Substitutions in a minibinder against a bacterial flavin reductase like domain-containing protein

This site on a bacterial flavin reductase like domain-containing protein posed a mixed chemical problem. Basic side chains and exposed backbone lay beside aromatic and aliphatic surfaces, and any polar group that a binder covered would need a partner to replace the water it lost.

The target sequence: MQEDWIKTLGKMTYGIYVLTSYHKEAVNGMIASWVSQISYDPLLIMAAVHPNRYSHQLIEKSGCFALHVIDRQQMEFLARFKGPDPKSKFSSVQWARGKTGCPILSECMAYLECNVIARYTPGNHTLFLGEVVGAQSFSDGTPFASLDYKGVYLGEK

The starting minibinder, 63 residues long: SDILKEFDFSGYPEKYVEKFKEKANKIIKKGLTEEAKKELMDLFDKYMDSQADSFRFLQLLNR

A model of the two together, with the target as the first chain:
């Protein structure tokens, strides 16, 4: 990958969410950032997920995912989803199953539940196209975004 | 080896960071080829469940 292109792509901004899904009793939550609304009629969300992530197989098997908007002040809550062990993630947070079966995190700003209606793998990520089937907001804070997330390439805050 | 010191692993359980670094250093030792970078990204994504961190790690490998 060309260095100039990687640097340029690093200038793109995005929201940062916790994506949850399930299969039977198995659950996971991951930090998702390649996410966008792509339609308002029907209401569609695209979430790009790499096939080697545990959440990928959960979404494929359940046909569902949920997205959680995290307040910019909730870095410690967001960090609980960074590691590979789903059990440790969910033992430390308040959650319950939503109408889709996906874990819903009650400590979020807002959440959306989606049924996958299509998937597409044009590169190394599967684009899950989800129709919004549930939504709830809990607060009017400021959503967590890429500019709030410290890293090697992104701006510092 | 030195490249891994430049990445911020804050918020990850220490034992998984140590396991990742051990395996990653074996890959880096062979040379940071395009194939090695792909292996490192696959390894990173299994231990680090954050797309934001995955992209930051990719940026680090390609600086």
């Amino acid at each position: 990958m060309q260095e100039d292109w990687i640097k340029t792509l690093g200038k793109m901004t995005y929201g940062i969410y916790v994506l949850t899904s399930y299969h039977k009793e198995a659950v996971n939550g991951m930090i998702a950032s390649w996410v966008s609304q792509i339609s308002y009629d029907p209401l569609l969300i695209m979430a790009a997920v790499h096939p080697n992530r545990y959440s990928h197989q959960l979404i494929e098997k359940s046909g569902c995912f949920a997205l959680h908007v995290i307040d910019r002040q909730q870095m410690e809550f967001l960090a609980r989803f960074k590691g590979p062990d789903p059990k440790s993630k969910f033992s430390s947070v308040q959650w319950a199953r939503g109408k889709t079966g996906c874990p819903i995190l009650s400590e979020c700003m807002a959440y959306l539940e989606c049924n996958v209606i299509a998937r597409y793998t044009p590169g190394n990520h599967t684009l899950f196209l989800g129709e919004v089937v549930g939504a709830q907001s809990f607060s009017d804070g400021t959503p967590f975004a890429s500019l709030d997330y410290k890293g090697v390439y992104l701006g510092e805050k | 080896s030195d490249i891994l010191k430049e990445f911020d692993f804050s918020g990850y359980p220490e034992k998984y960071v140590e396991k990742f670094k051990e395996k990653a250093n074996k890959i880096i030792k062979k040379g940071l080829t395009e194939e090695a970078k792909k292996e490192l990204m696959d390894l990173f994504d299994k231990y680090m469940d954050s797309q934001a961190d995955s992209f930051r790690f990719l940026q680090l490998l390609n600086r």

All structures and binding effects here were computed, not measured, and could be mistaken.

The binder met the target mainly through helix 3, helix 4 and the loop between them. Each variant was made from the best design so far, the incumbent, and compared with it.

The binder with D42L and N62F was predicted to fall far short of the starting design. In helix 3, D42 had hydrogen-bonded to target N52, while N62 in helix 4 had rested against target I6. Leucine cannot make that hydrogen bond, but the variant had no reliable placement on the target, and neither substitution could be singled out.

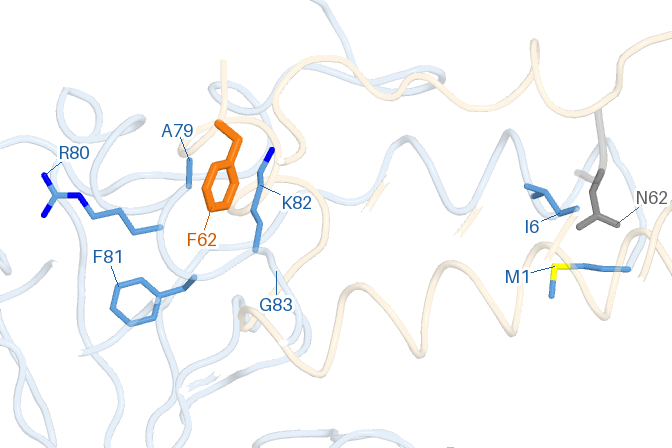
Binder N62F near target I6 and K82, with the variant overlaid on the earlier pose; the old side chain is gray, the new one orange and target residues blue. Here and below, any dashes link polar atoms that lie close in one sampled model; only those that persist from model to model count as bonds in the text.

When M48H and L60P were modeled, the complex was destabilized. Loop position 48 kept its backbone hydrogen bond to target R53, and position 60 had no lasting target contact either way. Proline may have distorted helix 4, since it lacks the backbone NH that a helix uses, though the histidine could also have contributed.

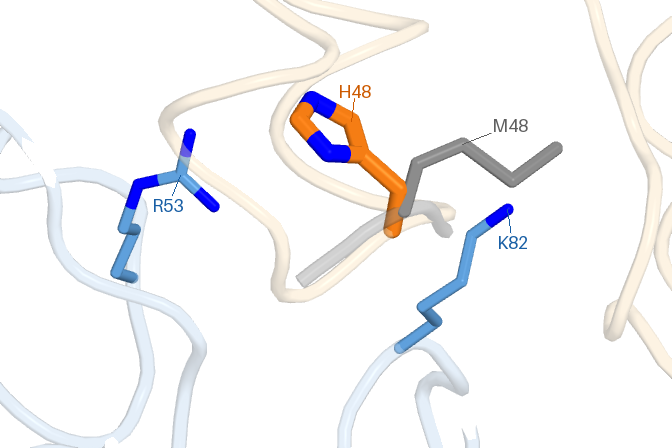
Binder M48H with target R53 and K82.

Variant Q51W had far lower predicted affinity than the incumbent. At the start of helix 4, Q51 had paired its backbone with that of target I31 and hydrogen-bonded to the backbone of target S33, W34 and A48. No dependable bound structure emerged with tryptophan. A glutamine amide both donates and accepts hydrogen bonds, and a bulky indole probably could not reproduce that fit.

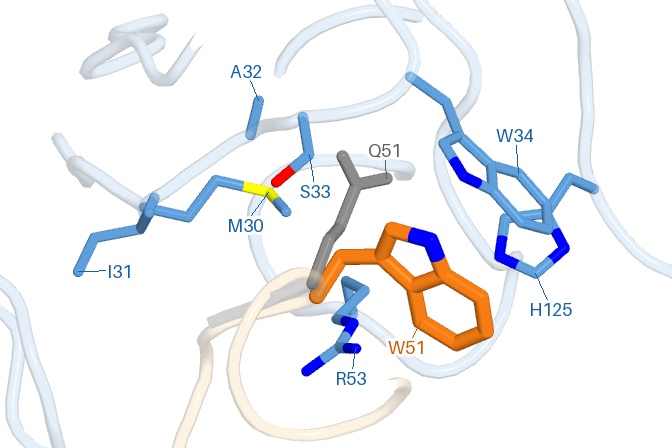
Binder Q51W with target I31, S33 and W34.

The predicted effect of L58A with L60M, both in helix 4, was detrimental. Alanine gave up the packing of L58 against target M1, and methionine at 60 found no steady partner. The binder's backbone also lost hydrogen bonds to target R53 and K82, while gaining one to G83. Reduced nonpolar contact was one plausible cause, but the substitutions were not tested separately.

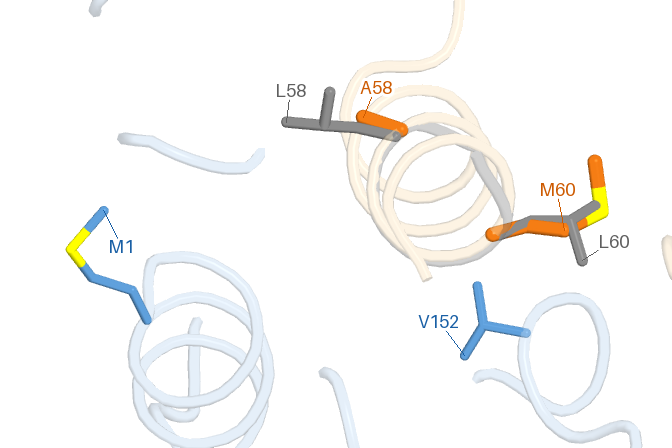
Binder L58A and L60M with target M1 and V152.

Placing D42H and Q59W in the binder greatly weakened predicted binding. D42 had bonded to target N52, and Q59 in helix 4 had lain against target I6. Both gave way to larger rings, but without a trustworthy model of the complex, the contacts could not explain the loss.

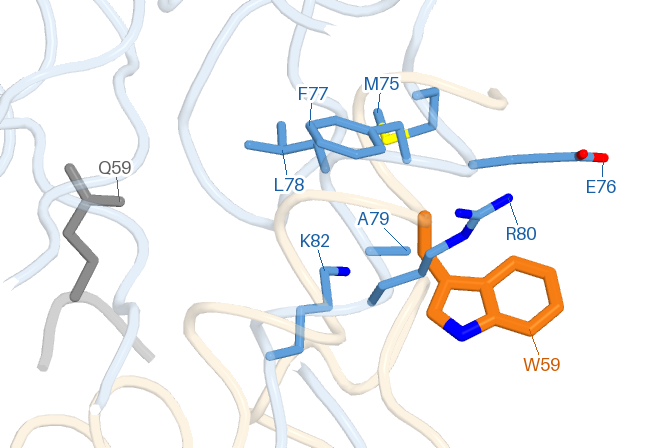
Binder Q59W, overlaid on the earlier pose, with target A79, R80 and K82.

The binder with Q51H and N62L was predicted to underperform the incumbent by a wide margin. Its position on the target was uncertain. Leucine could in principle have kept the contact of N62 with target I6, whereas a rigid histidine seemed unlikely to reach all the backbone partners of Q51. That reading agreed with Q51W, without excluding a cost from N62L.

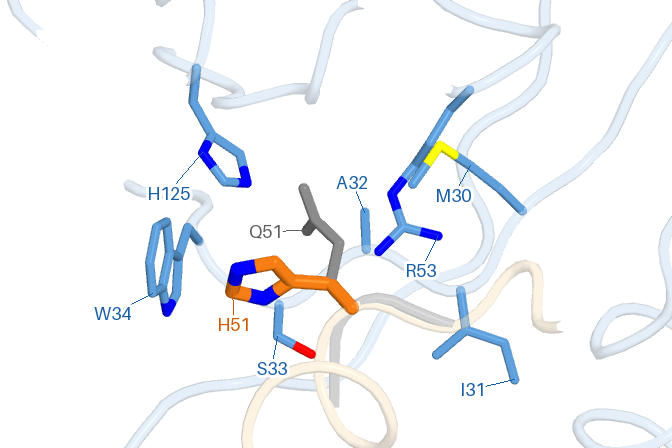
Binder Q51H with target A32, S33 and W34.

When K46Q and F55Y were modeled, the complex became less stable. Position 46 in helix 3 only grazed target P84, before and after. In helix 4, F55 had packed against target L9 and G10, whereas tyrosine lay against W34, and binder Q51 traded its bond to target S33 for one to H50. The added hydroxyl may have shifted the ring, but removing the lysine's charge could also have mattered.

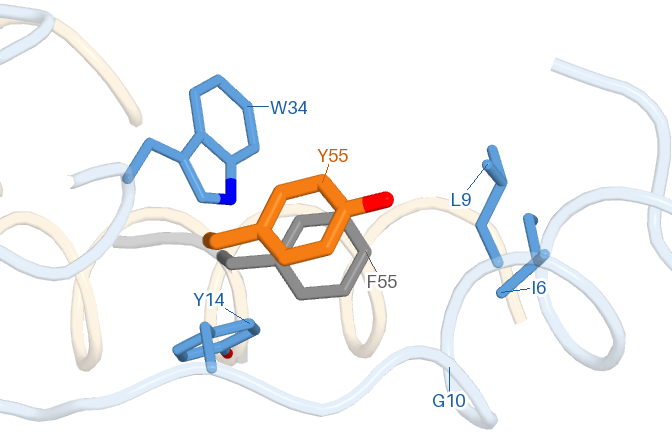
Binder F55Y with target L9, G10 and W34.

The variant with D49Y and Q59F had much lower computed affinity than the incumbent. From the loop, D49 had formed salt bridges with target R53 and K89 and a hydrogen bond with N28, while Q59 had touched target I6. No convincing pose remained. Losing a carboxylate between basic residues was a likely cause, although this pair did not isolate it.

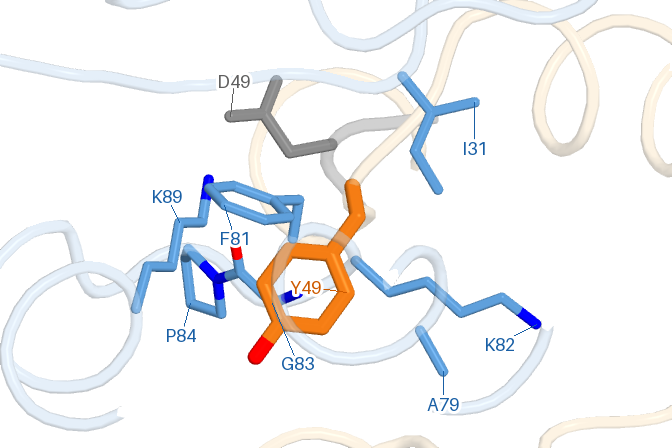
Binder D49Y, overlaid on the earlier pose, with target I31, K82 and K89.

The effect of S50D on predicted binding was favorable. Serine in this loop had simply rested on target I31. Aspartate kept that contact, formed a salt bridge with target K82, and both packed against and hydrogen-bonded to target Y149. Some binder backbone bonds to target K82 and R53 disappeared, while binder D45 gained a bond to target N52. A short acid able to engage both a lysine and a tyrosine apparently outweighed the losses, and S50D became the incumbent.

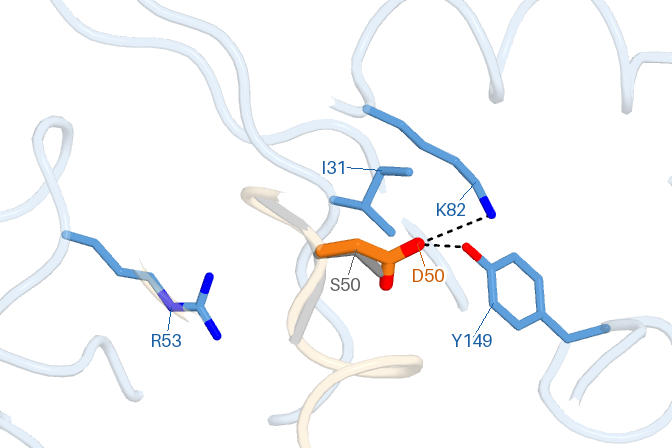
Binder S50D with target I31, K82 and Y149.

Adding Q51W to this new incumbent sharply weakened predicted binding. Glutamine had still been bonded to the backbone of target S33, W34 and A48, and tryptophan again left the binder without a credible placement. The neighboring aspartate evidently could not compensate.

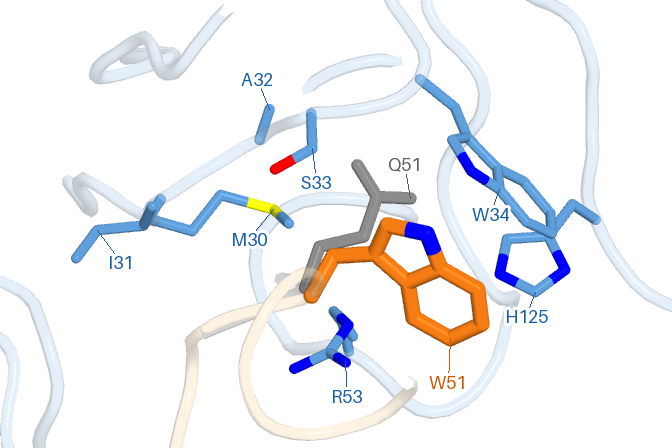
Binder Q51W with target S33, W34 and H125.

The binder with D49E and Q51H was expected to bind far less well than the incumbent. No reliable complex emerged. Glutamate preserved the charge that had paired with target R53 and K89, but added length, while histidine removed the amide that had engaged the target backbone. Retaining the charge was thus insufficient in this pair, though glutamate alone remained untested.

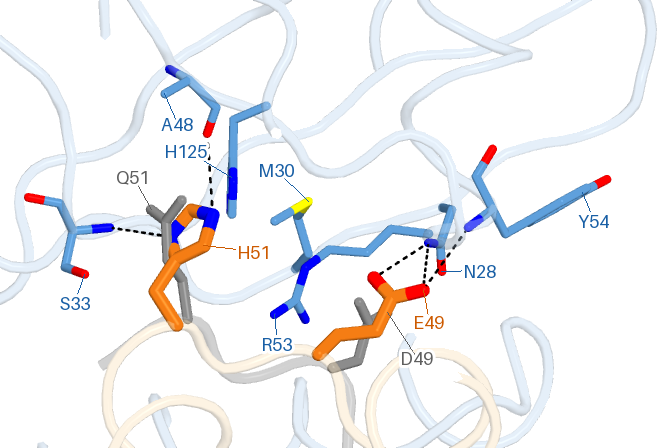
Binder D49E and Q51H with target N28, S33, A48 and R53.

When F55Y was modeled alone, the stability of the complex was essentially unaffected. The ring still lay against target L9 and W34, although it lost G10. The hydroxyl made no new hydrogen bond to the target, which suggested that either aromatic ring could serve here. The incumbent kept its phenylalanine.

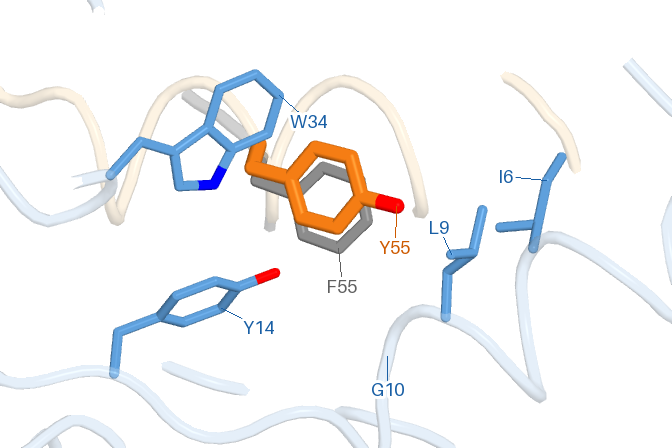
Binder F55Y with target L9, Y14 and W34.

The variant with A52I and D53F, both in helix 4, had far lower predicted affinity. Isoleucine kept alanine's contact with target Y149 and also reached I16 and S146. Phenylalanine lay against target Y149 and G151, but the salt bridge from D53 to target K82 was gone. The extra packing may not have repaid the lost charge pair, or the larger side chains may have crowded the site.

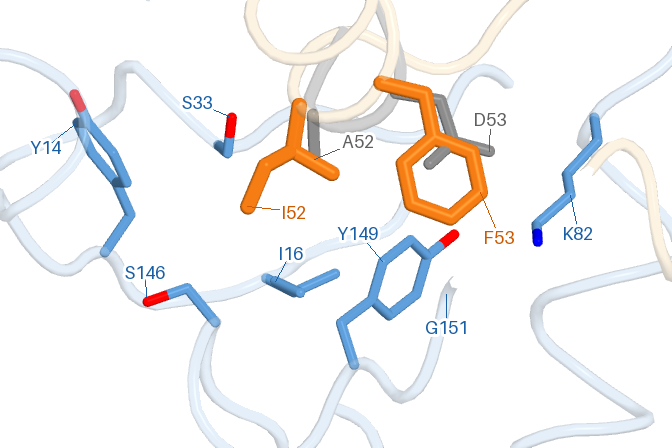
Binder A52I and D53F with target I16, K82 and Y149.

The computed effect of D49V on binding was severely detrimental. Valine could offer neither the salt bridges to target R53 and K89 nor the side-chain hydrogen bond to N28, and the binder had no well-defined pose. This single substitution isolated position 49 and supported the inference that its carboxylate anchored the loop.

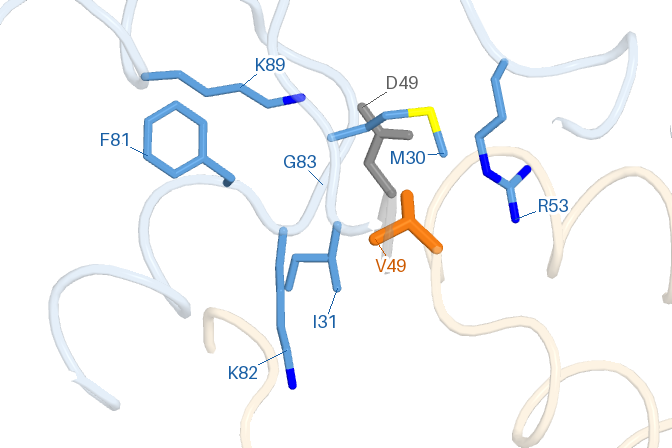
Binder D49V with target M30, R53 and K89.

Together, F55Y and R56I in the binder strengthened predicted binding. In helix 4, R56 had hydrogen-bonded to the backbone of target S146 and Y149 and packed against Y149 and G151. Isoleucine gave up those bonds and sat against target Y149 and V152, while binder Y55 retained only target W34. Because F55Y alone had been neutral, the gain probably came from R56I, at least alongside tyrosine. A compact hydrophobic group may have suited this patch better than a flexible, charged one. Both substitutions were carried forward.

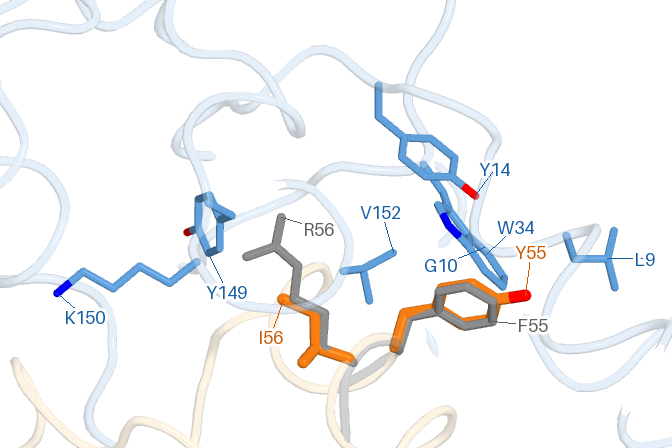
Binder R56I and F55Y with target W34, Y149 and V152.

The binder with D45Q was predicted to underperform this incumbent. In helix 3, D45 had formed a salt bridge with target R53 and a hydrogen bond with N52. Glutamine lay against target H50 and R53 but made neither bond, suggesting that a longer, neutral side chain was a poor replacement for the acid.

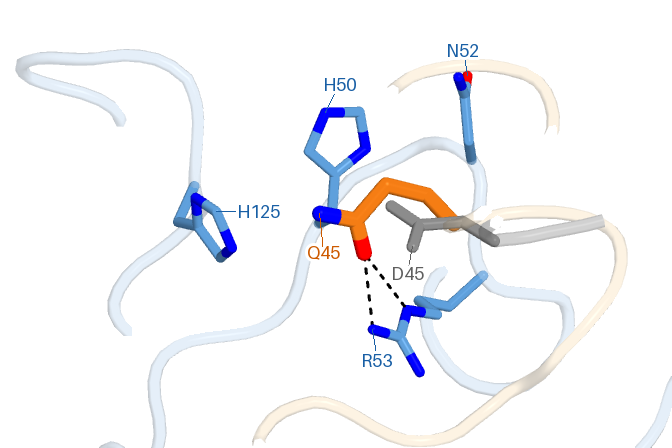
Binder D45Q with target H50, N52 and R53.

When D45Q and Q51W were modeled together, the complex was strongly destabilized. The variant lacked both the helix 3 acid that had paired with target R53 and the amide that had reached the target backbone, and it could not be placed with confidence. The large loss resembled that from Q51W alone.

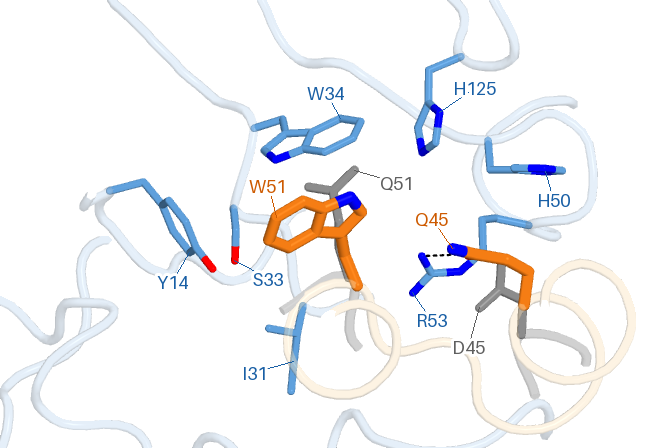
Binder Q51W and D45Q with target S33, W34, H50 and R53.

The best design overall carried S50D, F55Y and R56I, and was predicted to bind far better than the start, with a confidently modeled interface.

Its sequence: SDILKEFDFSGYPEKYVEKFKEKANKIIKKGLTEEAKKELMDLFDKYMDDQADSYIFLQLLNR

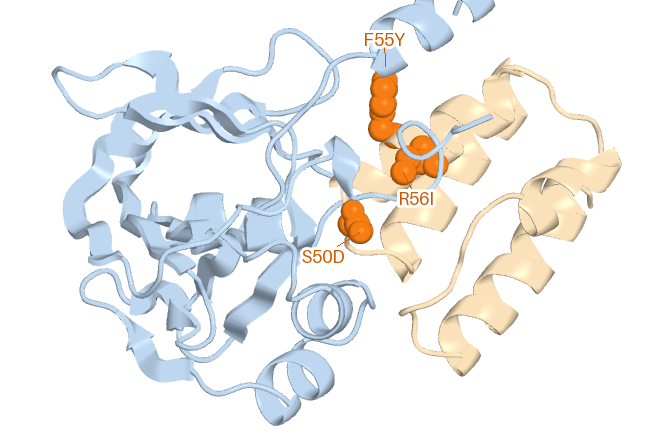
The final complex, with the target pale blue, the binder pale orange and the side chains changed by S50D, F55Y and R56I as orange spheres.

The predictions favored a binder anchored by D49, facing target N28, R53 and K89, and by Q51, bonded to the target backbone at S33, W34 and A48. Around these they favored short acids: D45 for target N52 and R53, D50 for target K82 and Y149, and, less certainly, D53 for target K82. Further along helix 4, either phenylalanine or tyrosine served at 55 against target W34, and isoleucine appeared preferable to arginine at 56 against target Y149 and V152. The changes to avoid, by these predictions, were replacing either anchor or neutralizing those acids, with weaker evidence against proline in helix 4 or a shortened side chain at 58.